The target, a bacterial GCN5-related N-acetyltransferase: MIPDLTYRLATEADLPAIIAMLADDPLGAQRERLETPLPDCYLRAFDRIKNDPNQELTVVELNGAIAGTFHLTFLPYLTHQGGLRAQIEAVRVSAAHRGKGLGTQMFNYAIERATEKGCYVLQLTTDKQRPRAIQFYESLGFKATHEGMKRKLTS

The starting binder, a nanobody (VHH) of 126 residues: QVQLVESGGGPVEAGGSLRLSCAASGRTDGILAFAWFRQAPGKEREFLSVLRWALRRTSIADSVKGRFTMSRDPAKITVYLQMNGLKPEDTAVYYCAAGQIITGPDGYRLSDDADWGQGTQVTVSS

Modelled complex:
Amino acid sequence: MIPDLTYRLATEADLPAIIAMLADDPLGAQRERLETPLPDCYLRAFDRIKNDPNQELTVVELNGAIAGTFHLTFLPYLTHQGGLRAQIEAVRVSAAHRGKGLGTQMFNYAIERATEKGCYVLQLTTDKQRPRAIQFYESLGFKATHEGMKRKLTS
Amino acid sequence: QVQLVESGGGPVEAGGSLRLSCAASGRTDGILAFAWFRQAPGKEREFLSVLRWALRRTSIADSVKGRFTMSRDPAKITVYLQMNGLKPEDTAVYYCAAGQIITGPDGYRLSDDADWGQGTQVTVSS
Repeated sequence: MIPDLTYRLATEADLPAIIAMLADDPLGAQRERLETPLPDCYLRAFDRIKNDPNQELTVVELNGAIAGTFHLTFLPYLTHQGGLRAQIEAVRVSAAHRGKGLGTQMFNYAIERATEKGCYVLQLTTDKQRPRAIQFYESLGFKATHEGMKRKLTS
Repeated sequence: QVQLVESGGGPVEAGGSLRLSCAASGRTDGILAFAWFRQAPGKEREFLSVLRWALRRTSIADSVKGRFTMSRDPAKITVYLQMNGLKPEDTAVYYCAAGQIITGPDGYRLSDDADWGQGTQVTVSS
């Protein structure tokens, strides 16, 4: 059975639920600030996201309740004859909706949305400390063809 | 991996209507899109329509726009092709397919790993 999900762009009213999902794991709980009212840094970031046509912050609903979220970024380059890339980040399924195949369906949406936009590739990075995530992405057709390199620019 | 079962074909008089169905079973959670193609004897397979499942969006080939529509039933994991105003030129074997749809210079194509149904014959008499 494929769950019948509804996908829409996030609004400011969705931010508390989105931040709660981002904070709902040990790394996220240490990184995010789920407060009421939300810290202003999130409102400023959302304003940048909603005003950028290359950013799509998506809320996923099941039976009228927020069940997940993910963020697509579209990356135009000159290389690959003006190729457009899509990058997916910040994928979360709410705790109440885990184990129902929502992750697969959210990636199906992202793949098809990127295809519709004319992207030649959908890319992601994943934490090497999460080996089950790697198996999941491979089951969706992702291939680990490159190394991710990061250099911190803040202390 | 995915089994596709088409139904609803058969003989029909010109001007008539048919609704084709394609039910998916097996490992359906990975399906990205469903498509309808047709092939008349001696001709190349022709794209008719695609439904991108998660997006709930369809595209219809210009040659049948206004006469054919595609829809889905999410509870049954089934897609339909409603064909109205049928003409003798619509006589063909109609195929359902599921997989990744690729845009090419000659229209839409399926990736090599797509799943295909067995086809159902539509015969439009004058």

The site centres on a target helix bearing Gln105, Asn108, Tyr109, Ile111, Glu112, Arg113 and Glu116, together with Ile2, Asp4 and Leu5 near the N-terminus. Residues are numbered sequentially along each chain, without an antibody scheme. All structures and binding effects here are computed, so experiments might tell a different story.

At the start, the binder's CDR1 meets the helix through Asp29 and Leu32. In CDR2, Ala54 and Leu55 lie against it, while Arg52, Arg56 and Arg57 form salt bridges with the target's Glu112, Asp4 and Glu116, respectively. Framework residues Arg72, Pro74 and Ile77 meet the target's N-terminal stretch. Each mutant is made from the best design so far and compared with it.

The first mutant is L55I, in CDR2, and predicted affinity decreases. Isoleucine touches the same target residues as leucine: Tyr109, Glu112, Arg113 and Glu116. Nearby, the binder's Ala54 gains contact with target Asn108, but its Leu32 loses Ile111. Isoleucine branches closer to the backbone, which may shift how the loops sit. Leu55 stays.

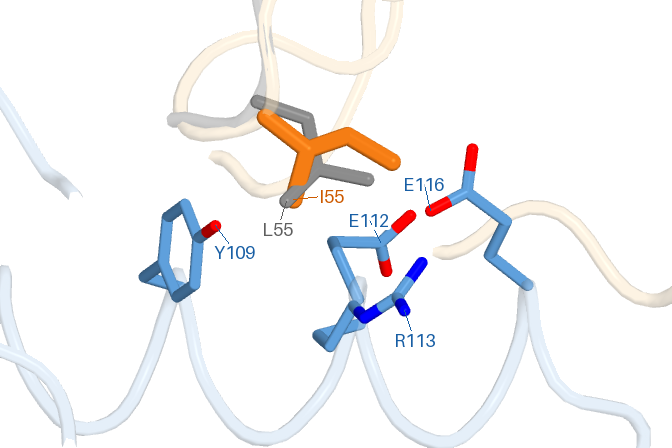
L55I beside target Tyr109, Glu112, Arg113 and Glu116, with the old side chain gray, the new one orange and the target's residues blue. Dashes in these pictures mark polar contacts in a single prediction; a bond that most other predictions lack is treated as absent in the text.

Next, G99S and D112G are made together in CDR3, and the pair is predicted to be very damaging. Neither original residue touches the target consistently, yet the mutant cannot be placed on it with confidence. Removing one glycine and adding another could change the loop's shape, but the contacts offer no explanation. Both mutations are dropped.

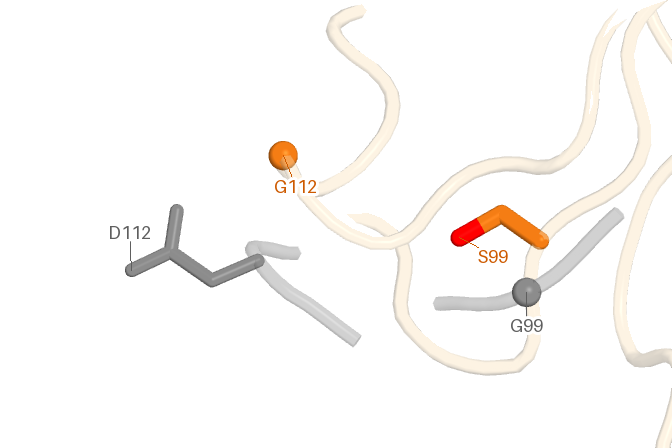
G99S and D112G, with no target residue close enough to be drawn.

For L32V, in CDR1, the predicted effect is strongly negative. Leucine rests against the target's Asn108, Ile111 and Glu112, whereas the valine mutant has no reliable modelled position. Valine is also hydrophobic but one carbon shorter, and it may fail to reach across this patch. Leu32 is retained.

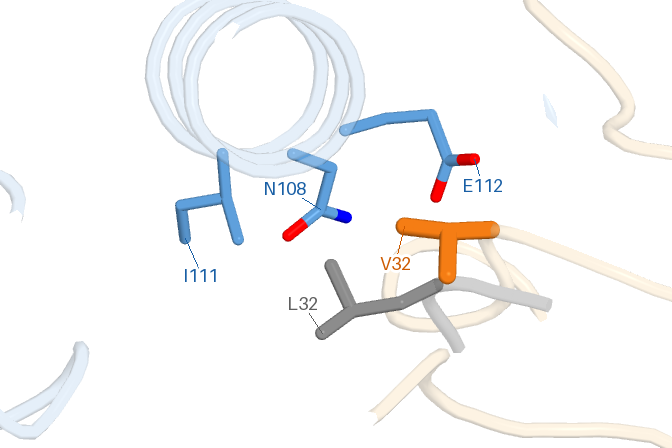
L32V with target Asn108, Ile111 and Glu112.

With G30L, also in CDR1, predicted affinity increases. Glycine only grazes the target's Asn108, while leucine also brushes Thr104, Ser139 and Leu140. These contacts are light, so the gain may come from covering a little more surface or from stiffening the loop. This mutant becomes the best design so far.

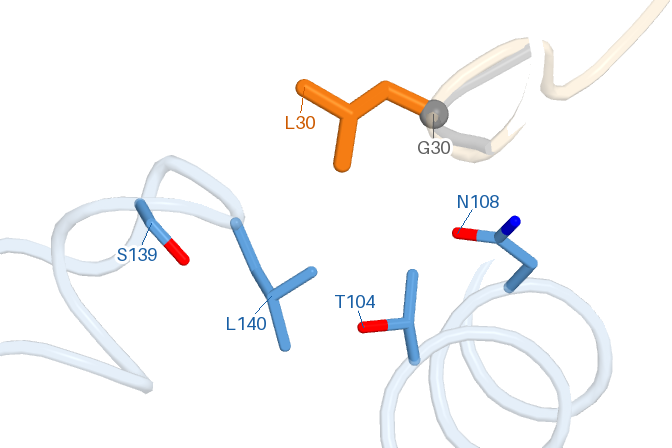
G30L with target Thr104, Asn108, Ser139 and Leu140.

L32N is predicted to be very harmful. As with valine, leucine's contacts with target Asn108, Ile111 and Glu112 give way to an uncertain complex. Asparagine has roughly leucine's shape but ends in a polar amide, which suggests that nonpolar character matters here as well as reach. The mutation is discarded.

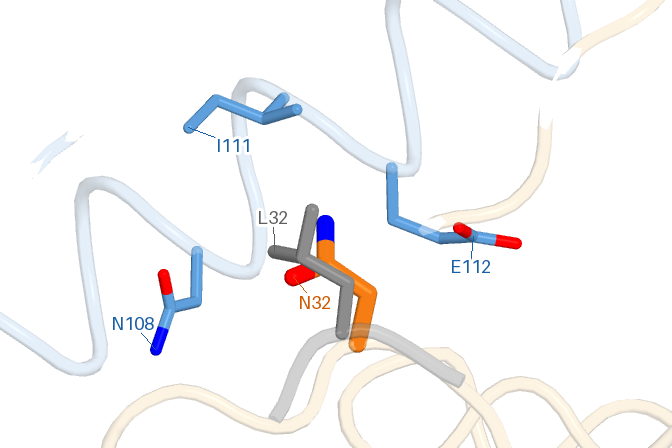
L32N with target Asn108, Ile111 and Glu112.

In CDR2, R52I brings a large decrease in predicted affinity. Arginine's salt bridge with the target's Glu112 becomes a simple packing contact, and the binder's Ala54 and Leu55 gain backbone hydrogen bonds to that glutamate. In this mutant, the new contacts apparently do not make up for the lost charge pair or for an awkward fit of isoleucine. Arg52 remains for now.

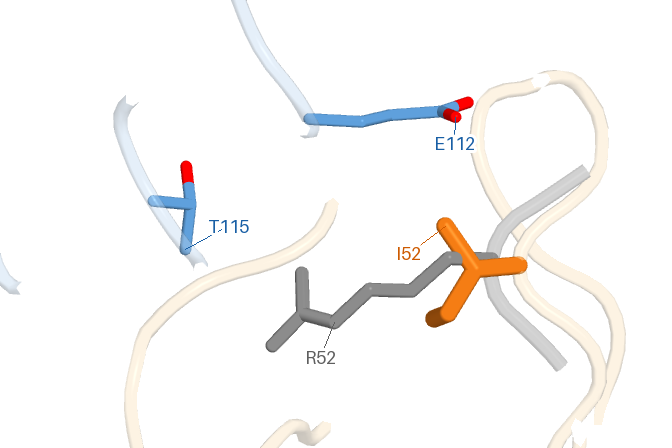
R52I with target Glu112 and Thr115.

The double mutant R52L and A54S is predicted to be advantageous. Leu52 also gives up the salt bridge and leans against target Glu112. Ser54 keeps alanine's contact with Tyr109 and hydrogen-bonds to Glu112 through both backbone and hydroxyl. The binder's Leu55 adds a backbone bond to Glu112, and its Ile101 settles against Glu112 and Thr115.

The salt bridge is therefore dispensable in this setting. Leucine may fit better than isoleucine, or serine may supply a missing polar partner, but the two contributions cannot be separated. Both mutations are carried forward.

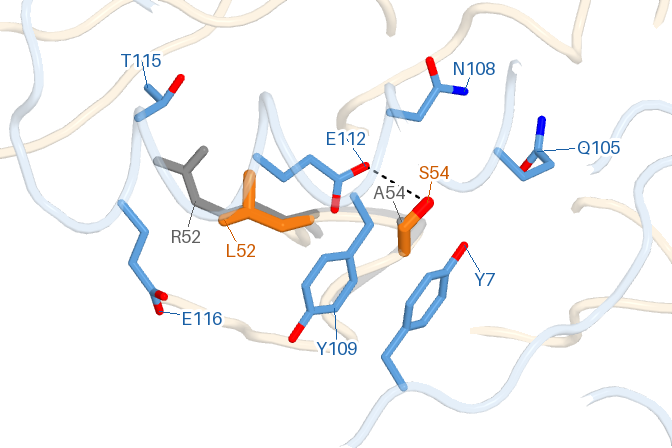
R52L and A54S with target residues including Tyr109, Glu112 and Thr115.

For W53Y, in CDR2, the predicted effect is negative. Tryptophan only skims the target's Ile2 and Glu112. Tyrosine gains a backbone hydrogen bond to Glu112, and the binder's Leu52 reaches Glu116. However, binder Asp29 loses its bond to Gln105, Leu55 loses its packing against Glu112, and Pro74 leaves Asp4. The larger ring may help position its neighbours, and Trp53 stays.

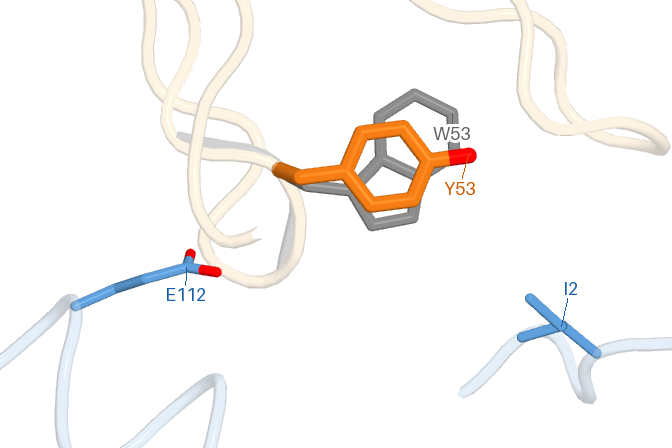
W53Y with target Ile2 and Glu112.

Combining S54D with I101S, in CDR2 and CDR3, is predicted to be highly damaging. The original residues both touch the target's Glu112, and without them no dependable complex emerges. Aspartate would put a negative charge beside that glutamate, while serine would remove nonpolar surface next to Thr115. Either could be responsible, and neither is kept.

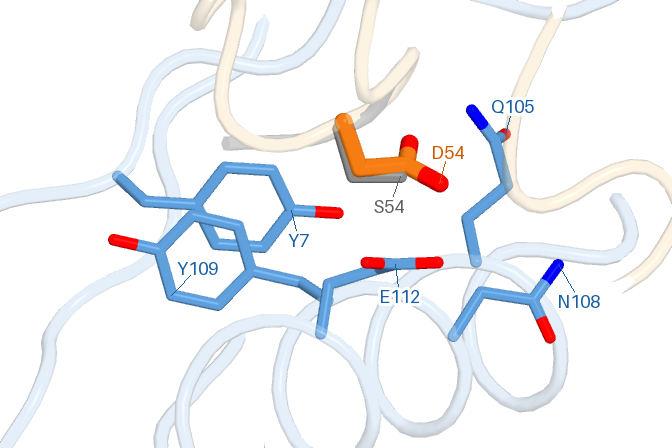
S54D with target residues including Asn108, Tyr109 and Glu112.

When W53F is paired with S54A, predicted affinity decreases sharply. Phe53 touches target Ile2 and makes a backbone bond to Glu112, while Ala54 keeps serine's contacts apart from the hydroxyl bond. The binder's Ala75 gains a main-chain bond with Ile2, but its Asp29 loses Gln105, Leu52 loses Glu112, and Arg72 loses its salt bridge with Asp4. The scattered changes suggest a shifted binder, though neither mutation can be blamed alone. Both are set aside.

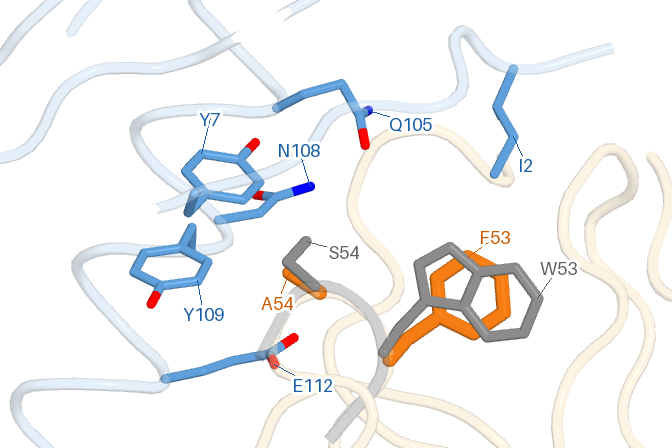
W53F and S54A with target residues including Ile2, Tyr109 and Glu112.

Back in CDR1, L32R is predicted to do substantial harm. Arginine hydrogen-bonds to the target's Asn108 and forms a salt bridge with Glu112, but lacks leucine's contact with Ile111. The binder's Asp29 also loses its backbone bonds to Gln105 and Asn108, and Leu52 comes away from Glu112. An attractive charge pair seems a poor trade for a well-fitting hydrophobic side chain here, so Leu32 remains.

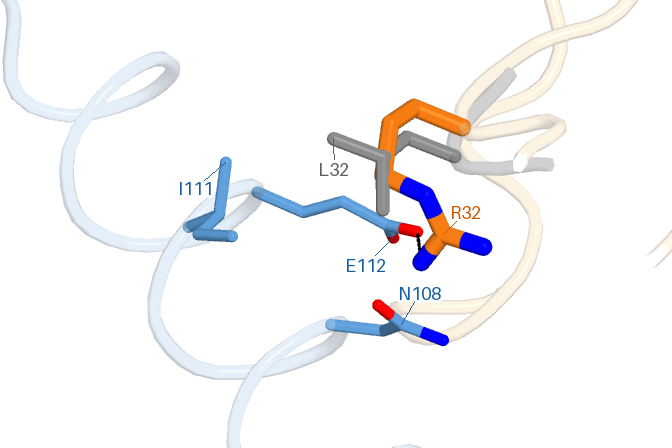
L32R with target Asn108, Ile111 and Glu112.

S54G together with T103V has a strongly negative predicted effect. In the best design so far, Ser54 meets target Tyr109 and Glu112, while Thr103, in CDR3, touches Gly118 and hydrogen-bonds to the backbone of Cys119. The mutant's placement is uncertain. Both mutations remove a hydroxyl, and glycine may also loosen CDR2, so the cause is unresolved. Neither is adopted.

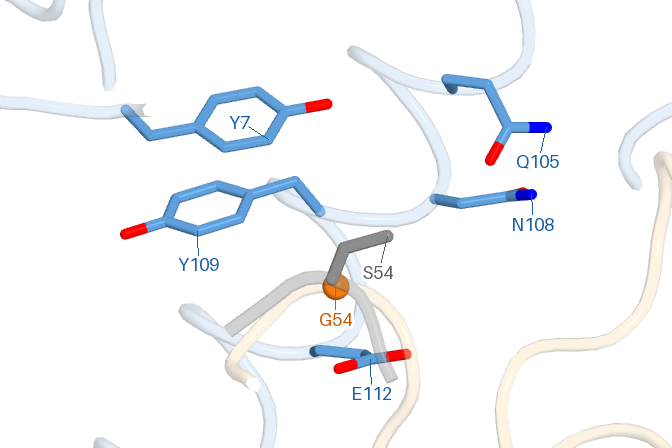
S54G with target residues including Asn108, Tyr109 and Glu112.

S54H, made alone, is predicted to be very damaging. Histidine keeps the backbone bond to target Glu112 and spreads over Gln105, Asn108, Tyr109 and Glu112, but serine's side-chain bond is gone. The binder's Asp29 loses Gln105, and its Ile77 loses Ile2. The ring probably crowds a space suited to a small residue, pushing other contacts apart. Ser54 is kept.

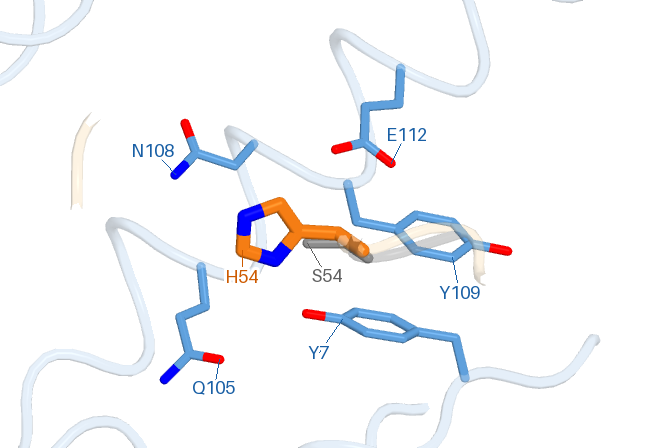
S54H with target residues including Gln105, Asn108, Tyr109 and Glu112.

D29Q, in CDR1, is predicted to be tolerated, with essentially no change in affinity. Glutamine makes the same hydrogen bonds to target Gln105 and Asn108, although the binder's Leu52 loses contact with Glu112. Those bonds use the binder's backbone, which probably explains why the side chain can change. With nothing gained, Asp29 stays.

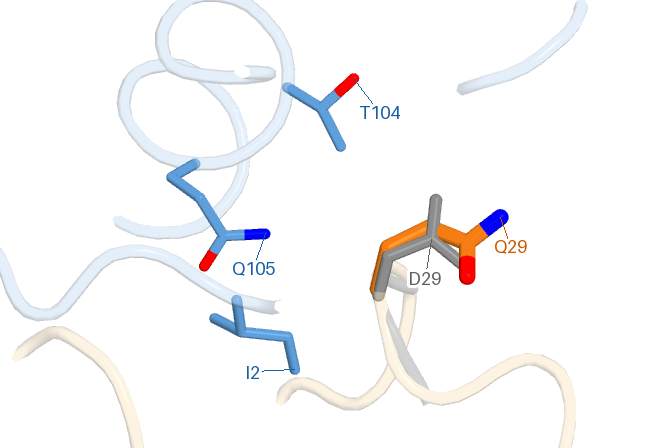
D29Q with target Ile2, Thr104 and Gln105.

With I101T, in CDR3, predicted affinity decreases. Isoleucine lies against the target's Glu112 and Thr115, whereas the smaller, more polar threonine makes no lasting contact. The binder also loses Leu52's packing and Ser54's side-chain bond at Glu112, along with Thr103's packing against Gly118. Isoleucine's nonpolar bulk appears to support this part of the interface, and it is retained.

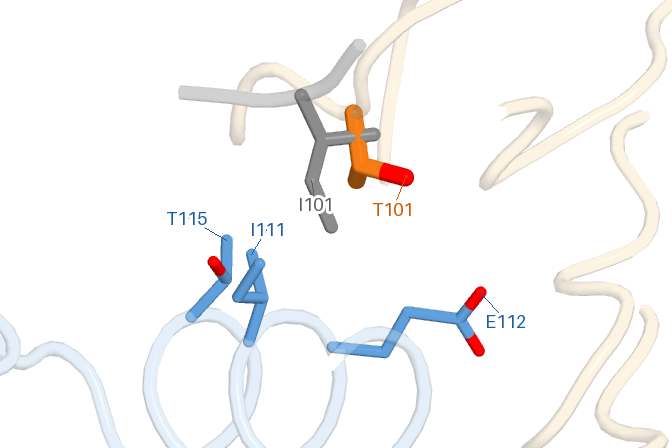
I101T with target Ile111, Glu112 and Thr115.

D29H is predicted to be harmless, leaving affinity about the same. Histidine preserves the backbone bonds to target Gln105 and Asn108 and also touches Ile2. As with glutamine, the main chain seems to do the important work. The best design so far is unchanged.

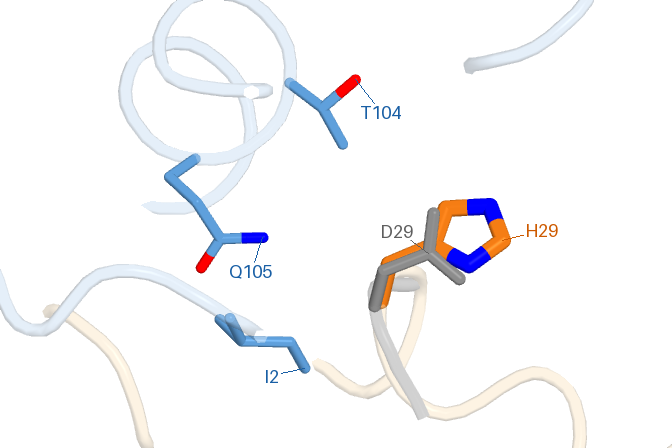
D29H with target Ile2, Thr104 and Gln105.

For L52K, the predicted effect is negative and large. Although lysine restores a positive charge, it only grazes target Glu112, where leucine made a packing contact, and forms no salt bridge. The binder's Ser54 loses both its bonds to Glu112, and Leu32 loses Ile111. Opposite charges seem of little use without suitable geometry. Leu52 stays.

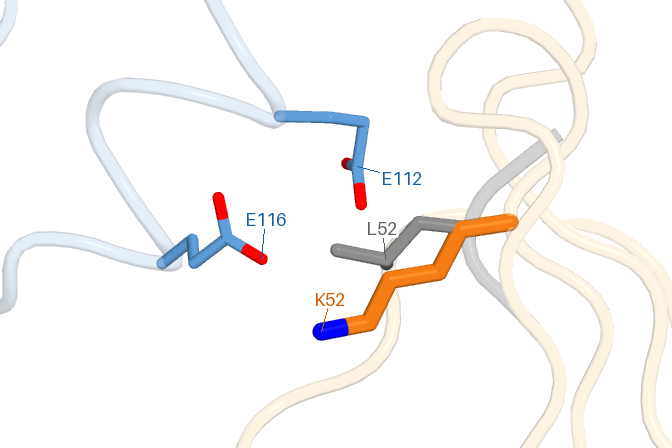
L52K with target Glu112 and Glu116.

T103R, in CDR3, is predicted to be helpful. Threonine's hydrogen bond to the backbone of target Cys119 is replaced by one to the backbone of Gly118. Arginine keeps the packing against Gly118 and extends to Tyr120, so its length probably lets it cover more of this loop. The gain comes even though the binder's Ser54 loses its side-chain bond to Glu112, and the mutation is carried forward.

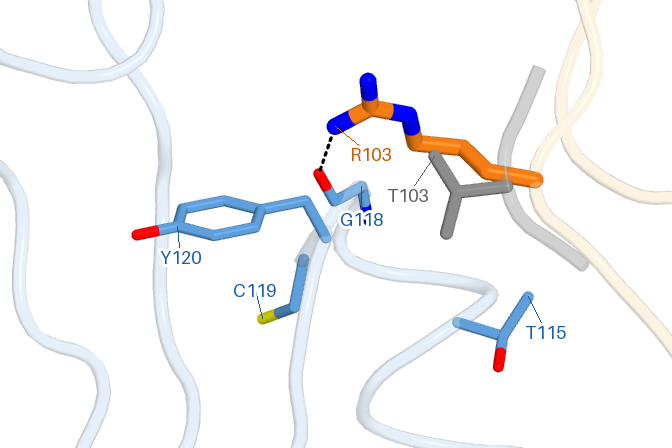
T103R with target Thr115, Gly118, Cys119 and Tyr120.

The best design overall carries G30L, R52L, A54S and T103R. Its modelled interface is confident, and its predicted affinity is far higher than that of the starting nanobody.

The final sequence: QVQLVESGGGPVEAGGSLRLSCAASGRTDLILAFAWFRQAPGKEREFLSVLLWSLRRTSIADSVKGRFTMSRDPAKITVYLQMNGLKPEDTAVYYCAAGQIIRGPDGYRLSDDADWGQGTQVTVSS

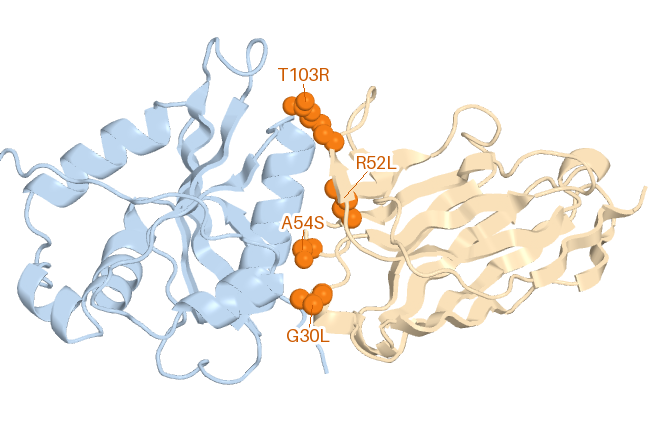
The whole final complex, with the target pale blue, the binder pale orange and the side chains that differ from the start as orange spheres.

Against this target, the predictions favor a binder that surrounds Glu112 with nonpolar side chains and backbone hydrogen bonds. On the binder, that means leucine at 32, reaching target Asn108 and Ile111, leucine at 55 beside Tyr109, and isoleucine at 101 against Thr115. Leucine at 52 is favored in combination with a small serine at 54, whose backbone bond to Glu112 persists even when its hydroxyl bond does not. Tryptophan is preferred at 53.

Toward the edges, the predictions favor leucine over glycine at binder position 30, and the longer arginine over threonine at 103, beside target Gly118 and Tyr120. Position 29 bonds through its backbone and accepts aspartate, glutamine or histidine. The salt bridges from binder Arg56 and Arg72 to Asp4, and from Arg57 to Glu116, persist in the final design, although these positions were never varied.

The predictions disfavor shorter, polar or charged replacements at binder position 32, isoleucine as a lone change at 52 or 55, bulk at 54 and a smaller polar residue at 101. They also discourage adding a positive charge merely because target Glu112 is near: arginine at 32 and lysine at 52 both cost neighbouring contacts and sharply lower predicted affinity.